Side-chain substitutions in a minibinder against an Actinomycetes zinc finger protein

The target was a zinc finger protein from Actinomycetes, or possibly one domain of it.

Target sequence: MSELVLTLAAAQGRSTGTWHAVELHRSPSEVDGACEVAVCGALARVDLDQVWDGADEDSCESCADLVS

Starting binder sequence: SRRLSARARRRMIERVAQRVLDSMIRKYVISPAEAATLFKILVASAQFFLEEGLGAPNEDLIELIQEALPDLSERLVEIVRENLDRVKRVLRQQ

Structure prediction before any mutation:
């Protein structure tokens, strides 16, 4: 039996400033600063200096629901 | 209440994406793998227009899609480009 370990990054919405959760599938050097598709489907720019926090009021509700 | 709103919004986005995908399948030759990829792109497209506004330039979205999905074939990019106005029209109907 294998256990799936999800590594999540925070990515910021272009116009909203909302933080989204992104599942990392590439190395950090390839994804930092890059546009990625968030778990909710939004296009957002990864910032590896930010930590995903689903409880933050600036965090996307759909992402928080999907990763919780 | 906020969870119900987020889930309702997500269901609406997926409904829009599926409706546009269904029209693409009738027009183009699309493999099941391509359809799965297109569905993901259509979800992202609908959400982009909801966040940025229906007046946002289609080419801004295309640029972001290509950055997020760098292996996307030029054929699939063109299919998406040809259908972004339909995404906007279907969103207006919601």
């Amino acid at each position: 039996m294998s256990e799936l370990v999800l590594t999540l990054a925070a990515a910021q919405g272009r116009s909203t400033g909302t933080w989204h959760a992104v599942e990392l599938h590439r190395s950090p050097s390839e994804v930092d600063g890059a546009c990625e598709v968030a778990v909710c489907g939004a296009l957002a720019r990864v910032d590896l200096d930010q930590v995903w926090d689903g409880a933050d009021e600036d965090s996307c509700e759909s992402c928080a629901d999907l990763v919780s | 209440s906020r969870r119900l709103s987020a889930r309702a919004r997500r269901r609406m986005i997926e409904r829009v994406a599926q409706r546009v995908l269904d029209s693409m399948i009738r027009k183009y030759v699309i493999s099941p793998a391509e359809a799965a990829t297109l569905f993901k792109i259509l979800v992202a497209s609908a959400q982009f227009f909801l966040e940025e506004g229906l007046g946002a330039p289609n080419e801004d979205l295309i640029e972001l899609i290509q950055e997020a999905l760098p292996d996307l074939s030029e054929r699939l990019v063109e299919i998406v480009r040809e259908n972004l106005d339909r995404v906007k029209r279907v969103l207006r109907q919601q």

All structures described here, and every rise, fall or lack of change in binding, were computed rather than measured.

The first variant combined R2K and E51I. The binder's Arg2, in a loop, had formed a salt bridge with target Glu61, while Glu51 in helix 2 had rested against target Thr16. Computed binding went down. Lys2 found no lasting partner, Ile51 only grazed the target, and the salt bridge from binder Asp60 to target Arg14 also disappeared. Losing both charge pairs probably mattered, though neither substitution could be blamed alone.

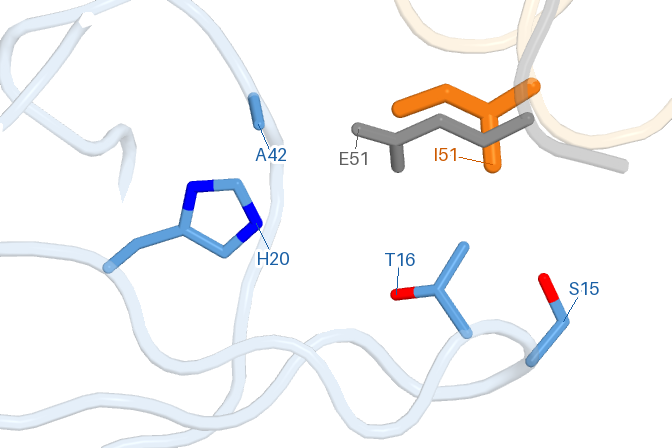
E51I near target Ser15, Thr16, His20 and Ala42, with the old side chain in gray, the new one in orange and target residues in blue. Dashes in these pictures mark polar contacts in a single prediction; some don't hold up in repeat predictions, and the text doesn't count them.

A68T changed a helix 3 alanine that lay against target Cys35 and Glu36. Predicted binding was far weaker. The variant could not be placed reliably on the target, so its contacts were unknown. Threonine branches close to the backbone and may have been too bulky for a space that suited a methyl group.

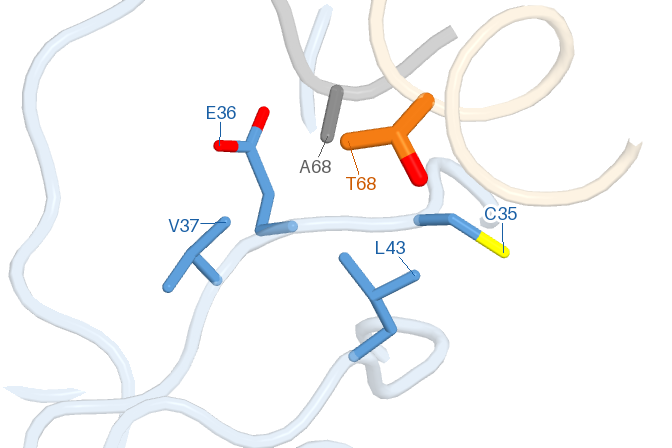
A68T beside target Cys35, Glu36, Val37 and Leu43.

V16I enlarged a helix 1 residue that had no persistent contact with the target. Computed binding was essentially unchanged, and the starting design remained the current lead. Ile16 likewise stayed clear of the target, which probably explained the indifference.

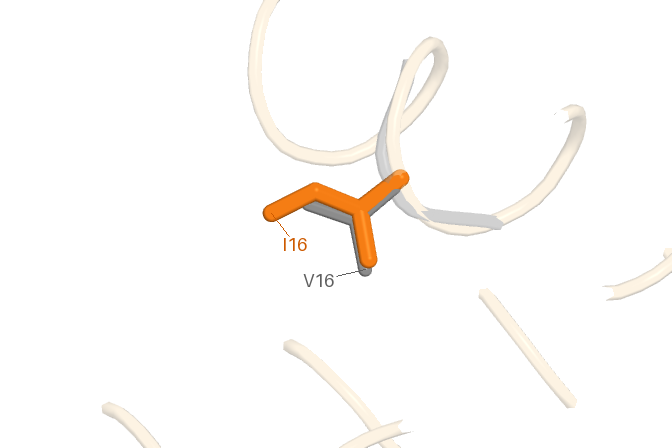
V16I, with no target residue near enough to be drawn.

The next variant paired R7L in helix 1 with L64F in helix 3. Arg7 had only brushed target Asp65, whereas Leu64 had packed against target Cys35. The pair was predicted to diminish binding. The binder shifted, with Leu7 meeting target Leu66 and Phe64 lying on target Arg14 and Leu43. Helix 1 gained contacts, but helix 2 lost a hydrogen bond to target Ser15 and its packing on Thr16. The ring may not have fitted the leucine's place, although R7L could also have driven the movement.

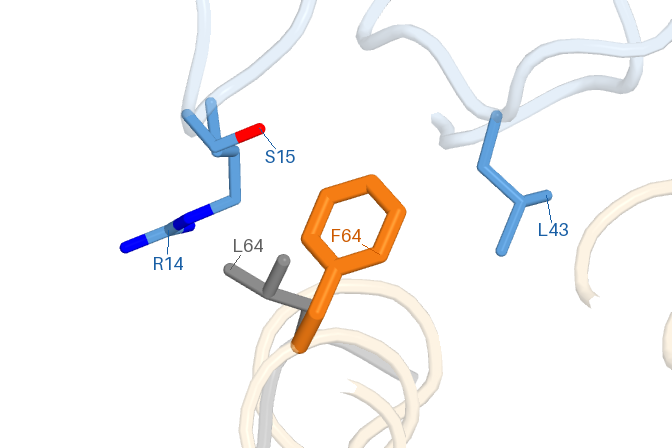
L64F near target Arg14, Ser15 and Leu43, with the old binder laid onto the new pose.

K40G and E52Q both altered helix 2, where Lys40 had leaned on target Val37 and Glu52 had hydrogen-bonded to the backbone and side chain of target Ser15. This variant ranked far worse, and no dependable bound arrangement emerged. Glycine removes the side chain and tends to destabilize helices, while glutamine removes a charge, so either could have contributed.

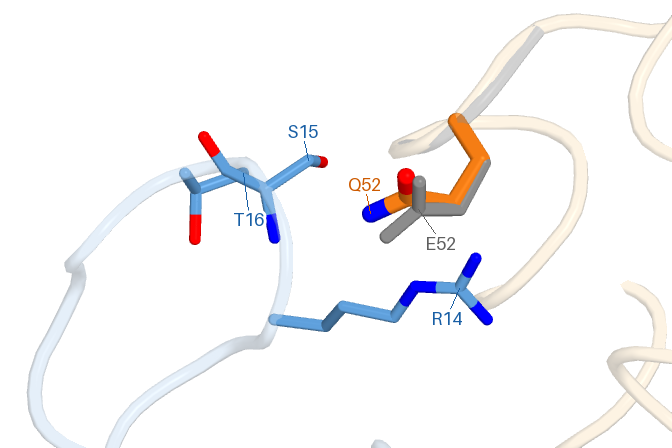
E52Q near target Arg14, Ser15 and Thr16, with the variant laid onto the earlier design's pose.

K40Y replaced only the lysine lying on target Val37. It gave a poorer predicted binder, again with an uncertain placement. A rigid ring perhaps could not follow the surface as the slender, flexible lysine had.

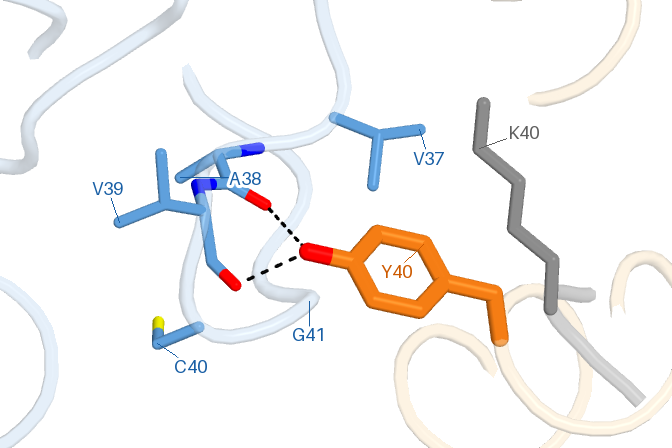
K40Y beside the target stretch from Val37 to Gly41.

In helix 3, D60E and L64Y changed the aspartate paired with target Arg14 and the leucine on target Cys35. Computed binding fell. The binder moved, Tyr64 hydrogen-bonded to the backbone of target Leu43, and Glu60 had no stable partner. Among other losses, binder Glu67 gave up its hydrogen bond to the backbone of target Cys35. Both variants with a ring at position 64 had thus shifted, suggesting a poor fit for aromatic bulk, though neither tested it alone.

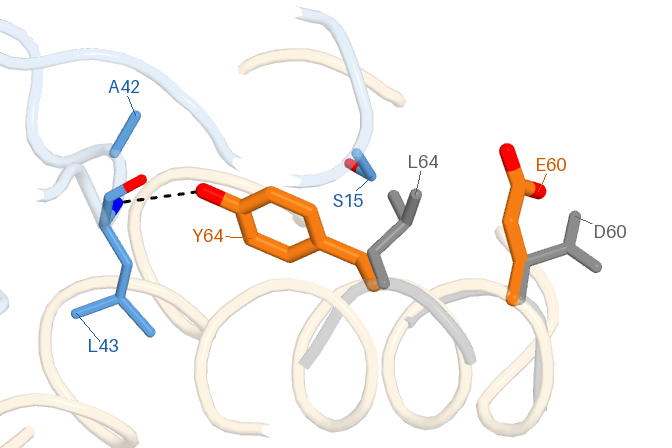
L64Y and D60E with target Ser15, Ala42 and Leu43, the old binder laid onto the new pose.

D60E was then combined with Q47N, which shortened a helix 2 glutamine resting on target Ala42. Predicted binding was stronger, and this variant became the current lead, carrying both substitutions forward. Asn47 still touched Ala42, Glu60 kept the salt bridge to target Arg14, and binder Val43 gained packing against target Gly41. The shorter amide may have let helix 2 settle closer, or the longer acid may have reached the arginine more comfortably. Their shares could not be separated, but D60E had now appeared in both a fall and a rise, showing how little a pair reveals about either member.

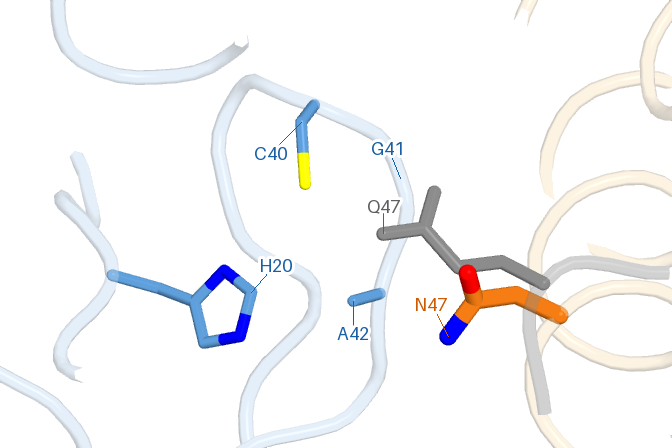
Q47N among target His20, Cys40, Gly41 and Ala42.

K40R and E52R placed arginines in helix 2 of the current lead. Lys40 had touched target Val37, and Glu52 had lain against target Arg14 while hydrogen-bonding to Ser15. Computed binding went down sharply. Arg40 formed a salt bridge with target Glu36, but Arg52 held on to nothing, and the binder shifted, losing its packing on target Ala42. Repulsion between Arg52 and target Arg14 was a plausible cause, although Arg40 might also have pulled the helix out of position.

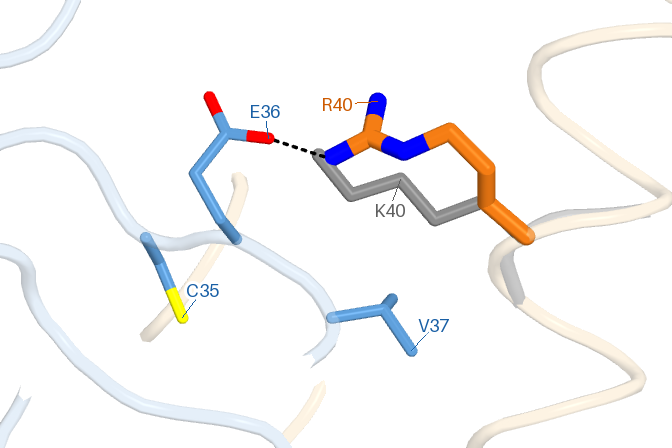
K40R near target Cys35, Glu36 and Val37, with the old binder laid onto the new pose.

R10F replaced a helix 1 arginine that touched target Cys40 and hydrogen-bonded to its backbone. The result was a much poorer predicted binder. Phe10 packed against target Cys40 and Leu66, while binder Asn47 picked up a hydrogen bond to the Cys40 backbone and replaced Val43 on target Gly41. These rearrangements apparently did not make up for the arginine's hydrogen bond or positive charge.

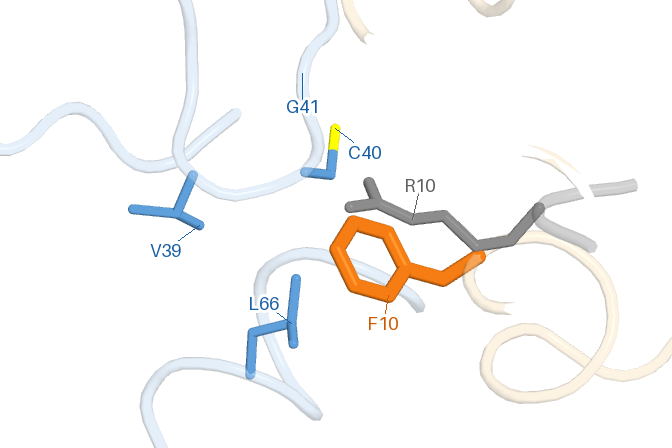
R10F beside target Val39, Cys40, Gly41 and Leu66.

E67M altered a helix 3 glutamate that formed a salt bridge with target Arg45, hydrogen-bonded to the backbone of Cys35 and lay against Ala34 and Cys35. Its own backbone also bonded to target Arg26. The substitution was predicted to diminish binding greatly. Met67 retained only the packing on Cys35, and binder Val43 and Glu51 lost contacts too. Methionine offers similar length without a carboxylate, so the polar interactions were probably what counted.

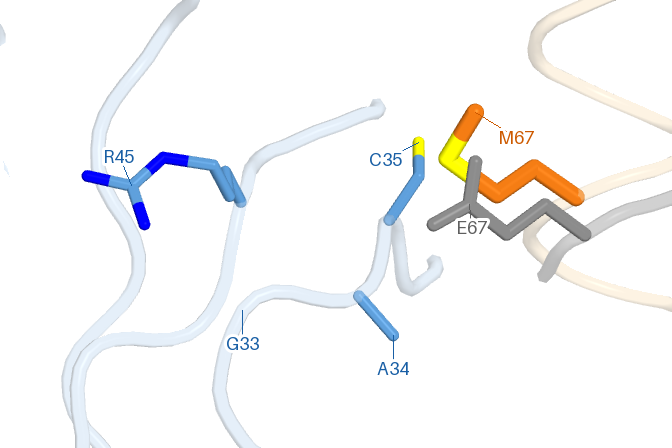
E67M near target Gly33, Ala34, Cys35 and Arg45.

Another variant shortened that glutamate with E67D and added A6V at a helix 1 alanine touching target Glu61. It ranked far worse than the current lead. Val6 contacted target Glu61 and Ser62, and Asp67 kept its hold on target Cys35 but lacked the salt bridge to Arg45. The valine's part was unresolved, yet the result suggested that position 67 needed reach as well as charge.

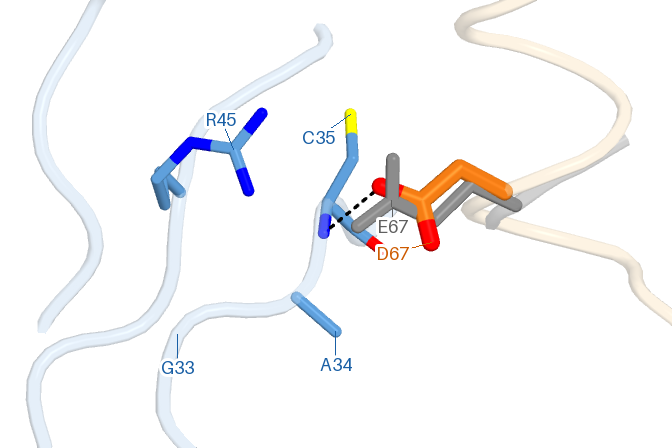
E67D near target Gly33, Ala34, Cys35 and Arg45.

A6R put a long, positive side chain in place of the alanine against target Glu61. Predicted binding was weaker. Arg6 kept the packing and even added a salt bridge to Glu61, so the contacts did not explain the decline.

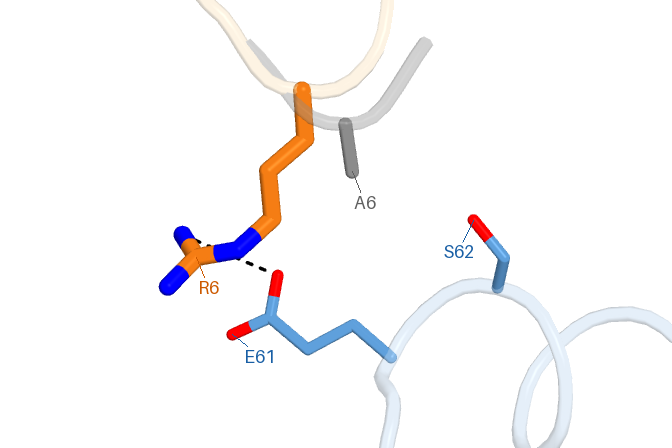
A6R beside target Glu61 and Ser62.

L64A trimmed the helix 3 leucine that sat on target Cys35. Computed binding dropped steeply. Ala64 made only glancing contact with target Arg14, Cys35 and Leu43, probably leaving a gap. Taken with the phenylalanine and tyrosine variants, this pointed to a site suited to a medium-sized aliphatic side chain.

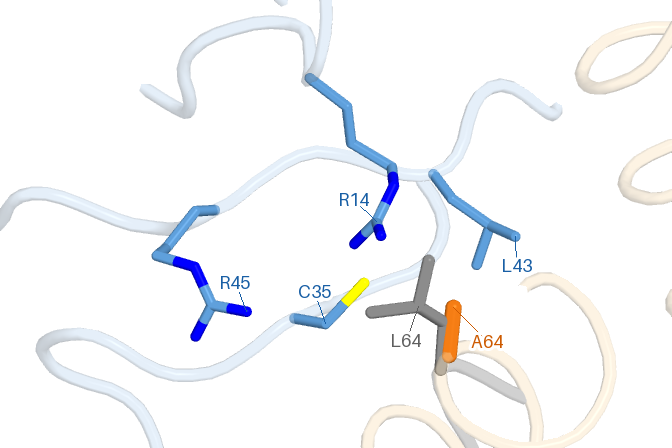
L64A among target Arg14, Cys35, Leu43 and Arg45.

E60Y exchanged the helix 3 glutamate paired with target Arg14 for an aromatic residue. The variant was a poorer predicted binder. Tyr60 lay against the arginine and hydrogen-bonded to it, but the salt bridge was gone, as was the contact between binder Val43 and target Gly41. A neutral partner seemed to serve Arg14 less well than an acidic one.

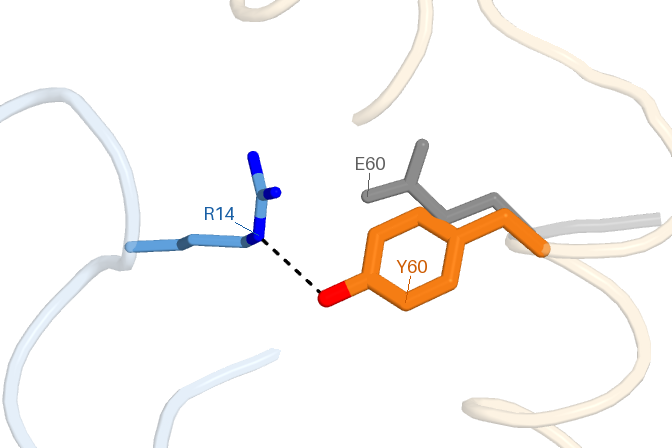
E60Y beside target Arg14.

E51D shortened the helix 2 glutamate resting on target Thr16. It was predicted to boost binding, and the variant became the current lead. Asp51 stayed against Thr16 and used its backbone to hydrogen-bond to target Ser15. Binder Glu52 regained a hydrogen bond to the Ser15 backbone, while binder Pro70 lost contact with target Arg26. The shorter acid likely allowed a closer fit to the target loop carrying Ser15.

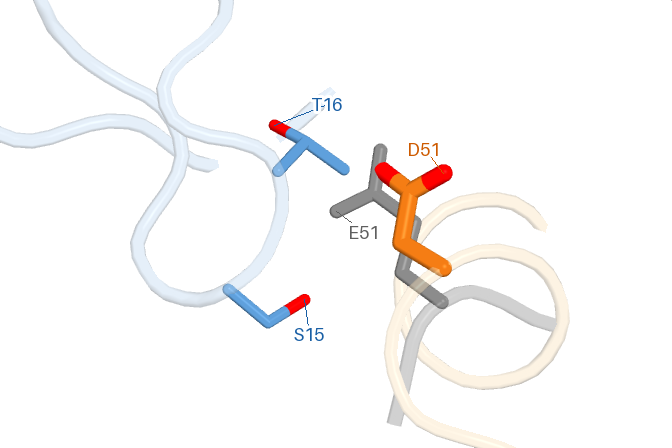
E51D beside target Ser15 and Thr16.

That variant, containing Q47N, E51D and D60E, was the best overall. It ranked far better than the starting design, and its interface was predicted with confidence.

Final binder sequence: SRRLSARARRRMIERVAQRVLDSMIRKYVISPAEAATLFKILVASANFFLDEGLGAPNEELIELIQEALPDLSERLVEIVRENLDRVKRVLRQQ

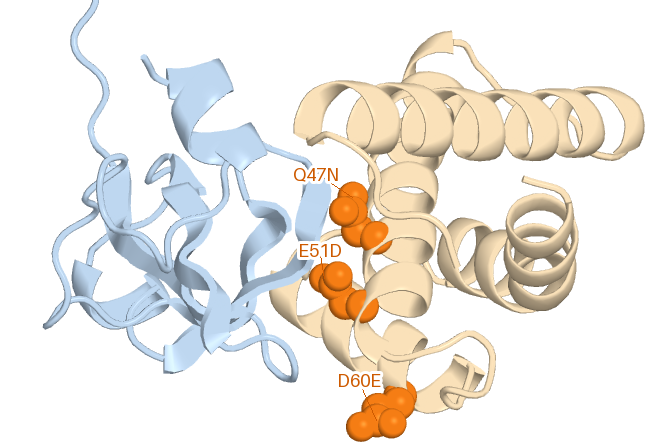
The final complex, with the target in pale blue, the binder in pale orange and the side chains changed by Q47N, E51D and D60E as orange spheres.

Overall, the predictions favored a binder that met the target's arginines with acids on helix 3: Glu60 for target Arg14, and the full length of Glu67 for target Arg45. Alongside these, they favored a medium-sized Leu64 and a small Ala68 against target Cys35. On helix 2, the preferred design set Asp51 and Glu52 against the target loop from Arg14 to Thr16, while binder Lys40, Val43, Ala44 and Asn47 covered target Val37, Gly41, Leu43 and Ala42, respectively. Asn47 and Glu60 were supported only as a pair. On helix 1, the predictions favored keeping Ala6 small and retaining Arg10, although that arginine was not among the final design's main contacts.

The models argued against removing the charge at binder positions 60 or 67, shrinking Leu64, enlarging Ala6 or Ala68, and placing aromatic rings at 10 or 40. Evidence from paired substitutions also cautioned against a ring at 64 or loss of the acid at 51 or 52. A new salt bridge did not guarantee stronger predicted binding, and the computed gains came from keeping each side chain's chemistry while adjusting its length by a single carbon.